Researcher: The target is the putative Se/S carrier protein-like domain-containing protein from Caminicella sporogenes.

Target sequence: MIAGQNAKYYLIVFNSKNHAYYLESILKKSGYNPKLINVPKYLSKHCSLGLIIYDENIVKFSIEKIEEKKLDIYKVYKYCFKNRKKIYEVIYKS

Starting nanobody, numbered sequentially along the chain: EVQLQASGGGLVQAGGSLRLSCAASRSLSEFIRMGWYRQAPGKQRELVASIAVFDVTRYPDSVKGRFAISRDNAENTVYLQMNSLKPEDTAVYYCNTEDADSRQFWGQGTQVTVSS

Folding the sequences together gives this model.
């Protein structure tokens, strides 16, 4: 069982693999080690890389960098339970 | 479907302040981005301020430090606080929202005129 109703994470899906690596590098330099994944087909337009982030403050920082540096992303998803189902909700896109 | 009502524009002397309001007909939580744009005669519409998820804000250099975007989810209203106004800020100001499906909604403009 997922630990309580607070078990959630965020997934940033990139259109550019180079931009995924770039943001990963920035986050590591700031002291956060995100999980880099190959994104499942139903969550991406192409074969794409994504970053999994659990900390909302890190998601906020990431979106700030995406806007500042005009990083090429597809979508940012919030993974959570809704009506007893596991759902990826879109919360941001370029 | 989505209606945006912008207000708060007017005539103000240089150095003055104005606060623009944009009341939405829907909960602000339905949008992934909200913002203010402006258009002066003969110029292209330009972004003035945006606010995204987690209150991530963005401003062009021309207004950074002088303008502040904010929102009140209880009142379904987005604000633009404009301080230290200059004559070059004279324009029609438009509020805009974007939902998760990339649909954009625009309010009617409100005129801001800054006299020297």
């Amino acid at each position: 069982m997922i630990a309580g109703q607070n078990a959630k994470y965020y997934l940033i899906v990139f259109n550019s693999k180079n931009h995924a690596y770039y943001l990963e590098s920035i986050l590591k330099k700031s002291g956060y080690n995100p999980k880099l994944i190959n994104v499942p087909k139903y969550l991406s337009k192409h074969c794409s890389l994504g970053l999994i982030i659990y900390d909302e403050n890190i998601v906020k920082f990431s979106i700030e960098k995406i806007e500042e540096k005009k990083l090429d992303i597809y979508k940012v998803y919030k993974y959570c339970f809704k009506n007893r189902k596991k759902i990826y909700e879109v919360i941001y896109k370029s | 479907e989505v209606q945006l009502q912008a207000s708060g524009g007017g005539l103000v002397q240089a150095g003055g302040s104005l606060r623009l309001s944009c009341a939405a007909s829907r909960s602000l939580s339905e949008f992934i981005r909200m913002g203010w744009y402006r258009q002066a005669p003969g110029k292209q519409r330009e972004l003035v301020a945006s606010i995204a998820v987690f209150d991530v804000t963005r401003y062009p250099d021309s207004v950074k430090g002088r303008f502040a975007i904010s929102r009140d989810n209880a009142e379904n209203t987005v604000y633009l606080q404009m301080n230290s106004l200059k004559p070059e800020d004279t324009a029609v100001y438009y509020c805009n929202t974007e939902d998760a499906d990339s649909r954009q909604f625009w309010g009617q403009g409100t005129q801001v005129t800054v006299s020297s």

Modeller: All structures and binding effects here are computed predictions that experiments would have to confirm.

Researcher: What happens with I32->V + F54->Q + D55->E in the binder?

Modeller: The calculation strongly disfavors this candidate and finds no reliable pose. In the starting design, I32 in CDR1 rests against target I91, Y92 and K93. In CDR2, D55 only grazes target K60, while F54 nestles among target Y10, E56, V59, K60, I63 and I91. Putting polar glutamine into that largely hydrophobic patch is the likeliest problem, though the substitutions are not separated.

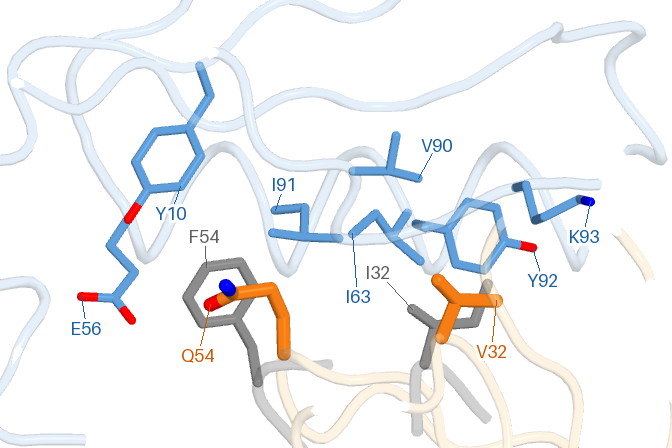
F54->Q and I32->V near target Y10, I63, I91 and Y92, with old side chains gray, new ones orange and target residues blue. These views use one predicted model apiece and draw its polar contacts as dashes; only those that persist from model to model count as bonds in the text.

Researcher: And I32->V + M34->I + V53->A?

Modeller: This combination is favored, and it becomes the parent sequence. V32 keeps target I91 and K93 but trades Y92 for V90. V53 lay against target I91 and Y92, whereas A53 only brushes them and I63. Binder position 34 has no lasting contact either way, and binder A100 loses its backbone hydrogen bond to target K93. Smaller side chains may let the loops settle better, but the contacts don't clearly explain the gain or single out a substitution.

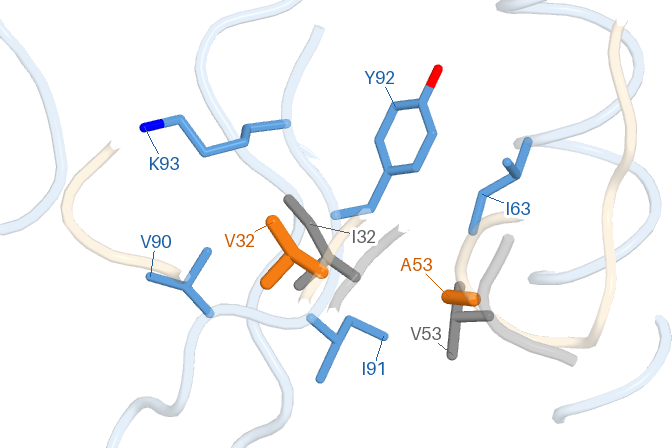
I32->V and V53->A beside target I63, V90, I91, Y92 and K93.

Researcher: How does V56->I + R58->G + D99->F fare?

Modeller: It is heavily disfavored, with no dependable complex predicted. In the parent's CDR2, V56 lies on I63 and E64 of the target helix, and R58 forms a salt bridge with target E67. D99 in CDR3 hardly reaches target K93. Glycine removes the bridging side chain and may loosen the loop, while isoleucine and phenylalanine add bulk. Any of these could be responsible.

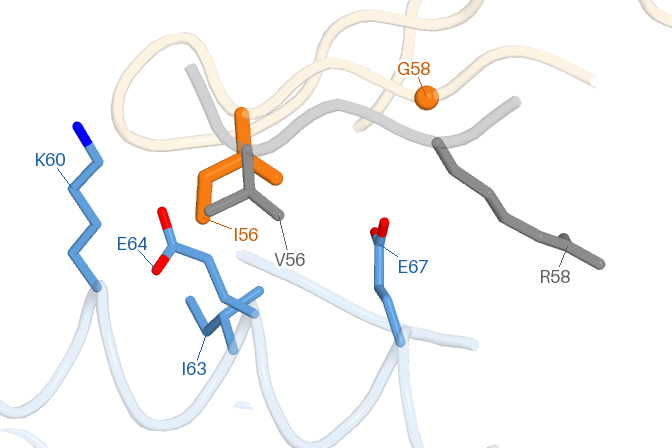
V56->I and R58->G facing target K60, I63, E64 and E67.

Researcher: What about R58->T alone?

Modeller: The calculation favors it, so T58 joins the parent sequence. Arginine paired with target E67 but also brought its positive charge close to target K70. Threonine hydrogen-bonds to E67 instead. I infer that a short, neutral partner serves the glutamate without being repelled by the nearby lysine.

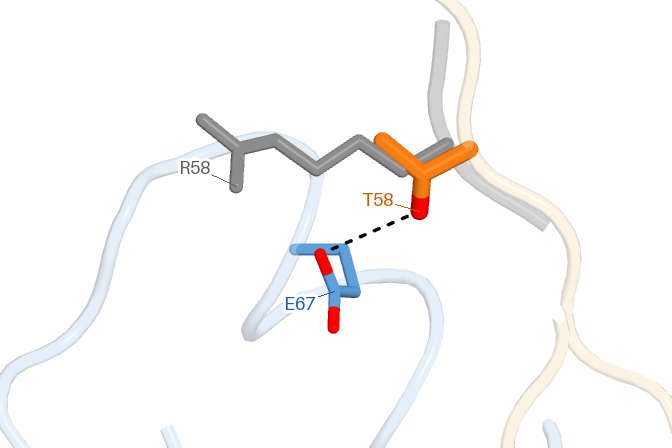
R58->T next to target E67.

Researcher: Does Q104->N change anything?

Modeller: The calculation is essentially indifferent, and the parent keeps Q104. Neither amide makes a steady target contact from this CDR3 position, so shortening the side chain probably has little to affect.

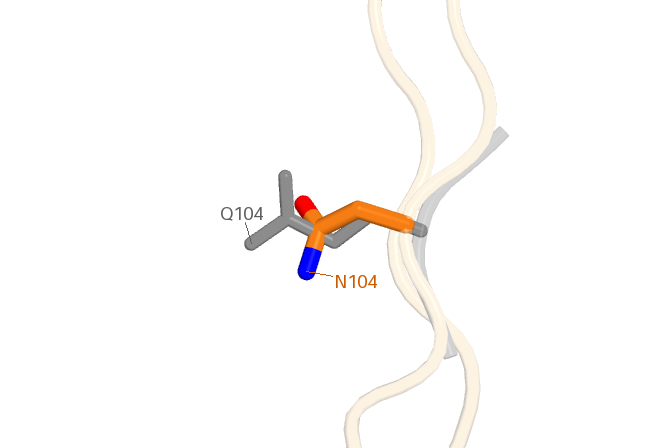
Q104->N, with no target residue close enough to draw.

Researcher: What does V56->P do?

Modeller: Proline is strongly disfavored, leaving no trustworthy pose. Binder V56 supplies a small hydrophobic surface against target I63 and E64. Proline is also nonpolar, but it restricts the backbone and lacks an amide hydrogen, so it may distort the CDR2 turn that presents F54.

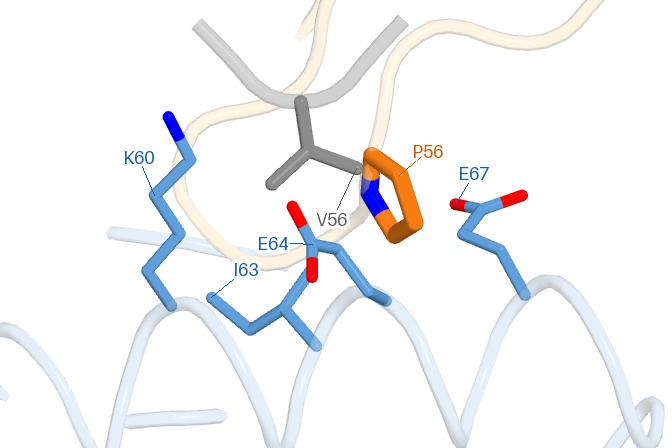
V56->P laid onto the parent's pose, near target K60, I63, E64 and E67.

Researcher: How about V32->A + F54->Y + S102->I?

Modeller: The calculation disfavors that by a wide margin and cannot place the binder with confidence. Alanine trims the side chain that meets target V90, I91 and K93. Tyrosine adds a hydroxyl where F54 fits against the target's helix and strands. In CDR3, isoleucine cannot reproduce the hydrogen bond from S102 to target K93. Each is a plausible cost, but their shares are unknown.

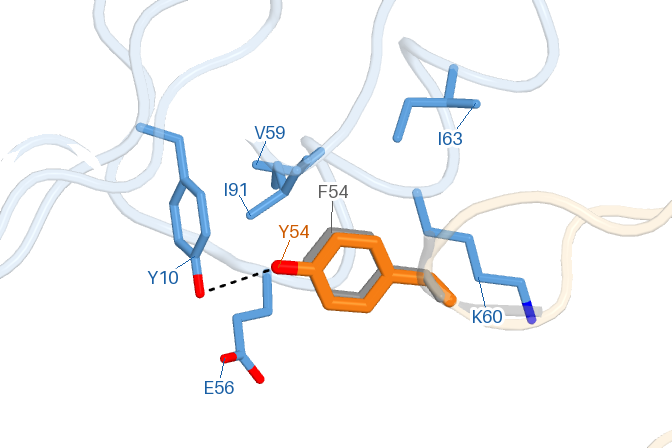
F54->Y among target Y10, E56, V59, K60, I63 and I91.

Researcher: What comes of V32->I + A52->T + A53->V?

Modeller: This candidate is sharply disfavored too, and no convincing pose emerges. It restores the larger starting residues at binder positions 32 and 53, both of which touch target I91 in the parent. It also puts a hydroxyl where A52 in CDR2 meets target Y92. Combined crowding or a poorly accommodated polar group could explain the result.

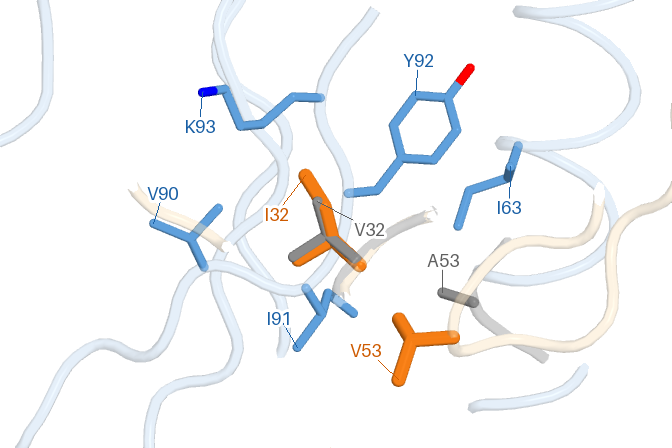
V32->I and A53->V laid onto the parent's pose, beside target I63, V90, I91, Y92 and K93.

Researcher: And R33->L?

Modeller: Leucine is strongly disfavored by the calculation, which yields no credible complex. In the parent, R33 in CDR1 forms a salt bridge with target E67 and hydrogen-bonds to target Y92 and the backbone of K93. It thus links the target's helix to its C-terminal stretch. Leucine has neither the charge nor the side-chain donors for that role, which probably accounts for the loss.

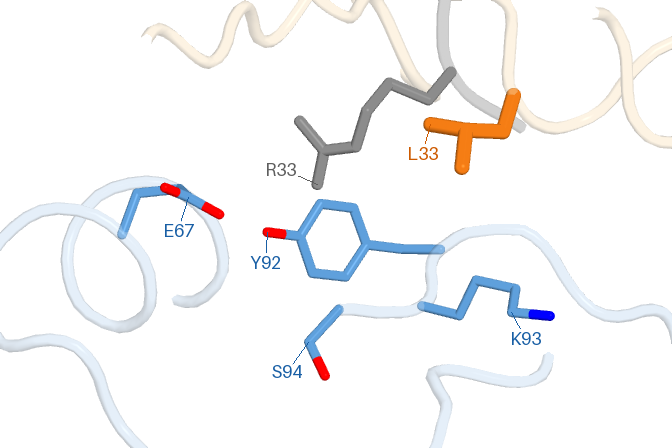
R33->L near target E67, Y92, K93 and S94.

Researcher: What is predicted for F54->H + V56->I + S102->G?

Modeller: The set is heavily disfavored, and its placement on the target is uncertain. Histidine keeps a ring at binder position 54, but a smaller, more polar one. Isoleucine enlarges the residue against target I63 and E64, and glycine removes the serine hydroxyl available to target K93. V56->I appears only in combinations, so I can't say whether it is harmful itself.

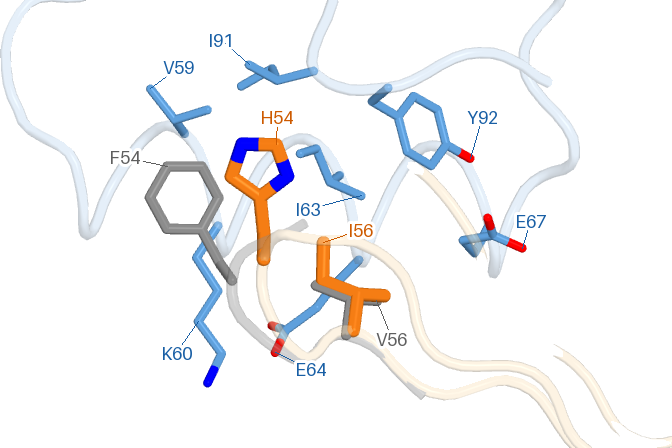
F54->H and V56->I laid onto the parent's pose, near target V59, K60, I63, E64 and I91.

Researcher: What about R103->N?

Modeller: It is neither favored nor disfavored, and R103 stays. This CDR3 residue has no persistent target contact before or after, which may be why losing its charge matters so little.

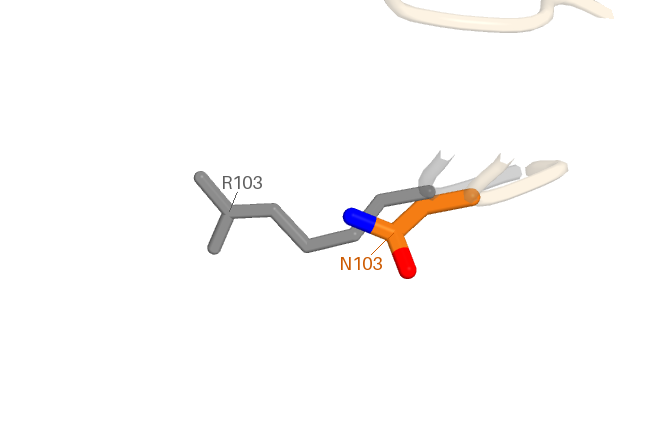
R103->N, with no target residue within drawing range.

Researcher: How does A52->V do?

Modeller: The calculation strongly favors it, and V52 enters the parent sequence. Both alanine and valine sit against target Y92, so the partner is unchanged. Valine's extra methyl groups probably fill the space beside the aromatic ring more completely. The similarly shaped threonine may have been too polar here, but its accompanying substitutions cloud that comparison.

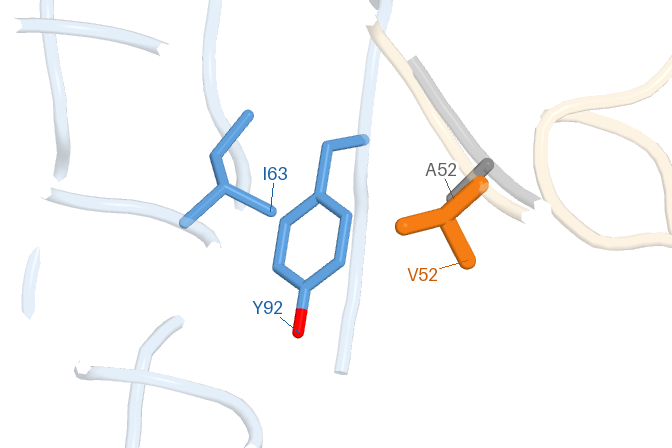
A52->V beside target I63 and Y92.

Researcher: And F54->N?

Modeller: Asparagine is disfavored by a large margin, with no reliable pose. A short polar amide presumably cannot replace the binder's phenyl ring against target Y10, V59, I63 and I91. This time the effect belongs to position 54 alone.

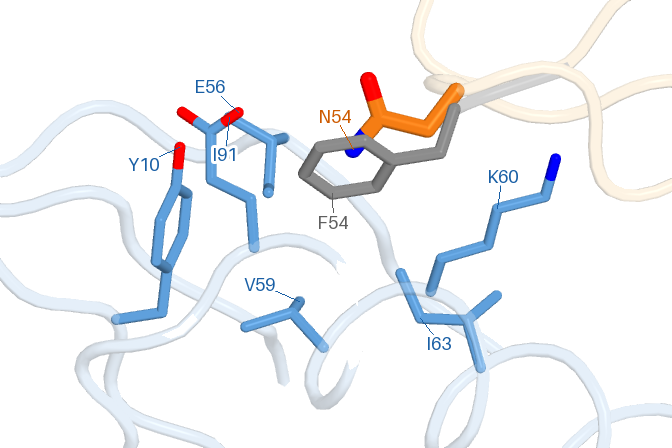
F54->N laid onto the parent's pose, among target Y10, E56, V59, K60, I63 and I91.

Researcher: What happens with F54->M + A100->V + S102->T?

Modeller: The calculation disfavors it, though it still predicts a pose. M54 keeps target Y10, E56, V59 and K60 but loses I63 and I91. In CDR3, V100 stays against target V90 and gains a backbone hydrogen bond to K93, while T102 preserves serine's bond to that lysine. Elsewhere, binder V32 loses target I91, and binder R33 loses its bond to the K93 backbone. The lost contacts seem to outweigh the new one.

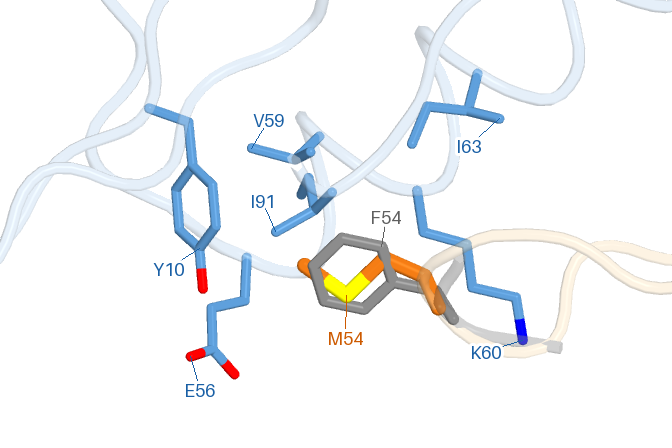
F54->M from the combined candidate, among target Y10, E56, V59, K60, I63 and I91.

Researcher: And F54->M by itself?

Modeller: That is also disfavored. Methionine again misses target I63 and I91, although its backbone hydrogen-bonds to target K60. This substitution is therefore enough to do harm without the CDR3 changes. A flexible hydrophobic chain apparently preserves the pose but covers the patch less fully than a flat ring.

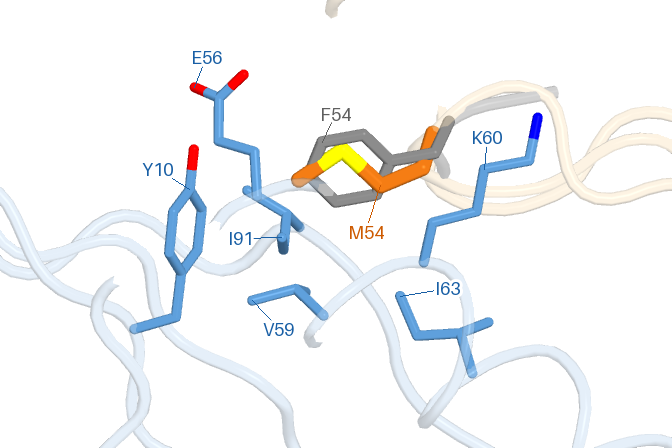
The single substitution F54->M among target Y10, E56, V59, K60, I63 and I91.

Researcher: What does F54->D give?

Modeller: Aspartate is strongly disfavored, and the calculation settles on no clear pose. It gives up the ring's packing and would put a negative charge in a mostly nonpolar site near target E56. Both probably count against it.

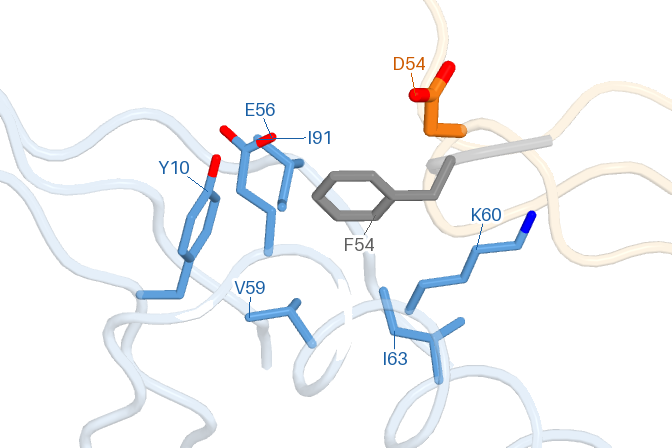
F54->D laid onto the parent's pose, among target Y10, E56, V59, K60, I63 and I91.

Researcher: Which design comes out best overall?

Modeller: The one carrying I32->V + M34->I + A52->V + V53->A + R58->T. The calculation strongly favors it over the start and predicts its interface with confidence.

Final sequence: EVQLQASGGGLVQAGGSLRLSCAASRSLSEFVRIGWYRQAPGKQRELVASIVAFDVTTYPDSVKGRFAISRDNAENTVYLQMNSLKPEDTAVYYCNTEDADSRQFWGQGTQVTVSS

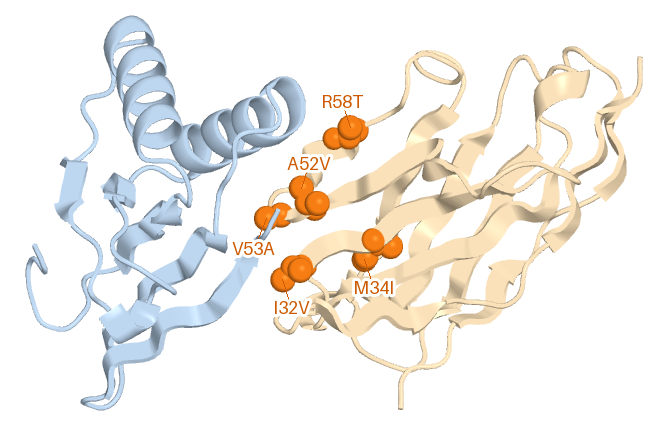
The whole final complex, with the target pale blue, the binder pale orange and side chains that differ from the start as orange spheres.

Researcher: So what does this target want from a binder?

Modeller: The predictions favor a hydrophobic center with polar partners around it. Binder position 54 does best with phenylalanine, reaching target Y10, V59, I63 and I91. Valine suits position 52 against target Y92, and position 56 against the helix at K60, I63 and E64. Compact V32 and A53 meet target I91, although they were favored only as a group with I34.

Around that center, the predictions favor binder R33 for target E67 and the K93 backbone, and neutral T58 for E67. In the final model's CDR3, E98 forms a salt bridge with target K93, S102 hydrogen-bonds to it, and A100 rests on target V90, though none was varied alone. The changes tried at binder positions 103 and 104 matter little.

The predictions argue against polar, charged or flexible replacements for binder F54, proline at 56, a nonpolar residue in place of R33, and a positive charge at 58 near target K70.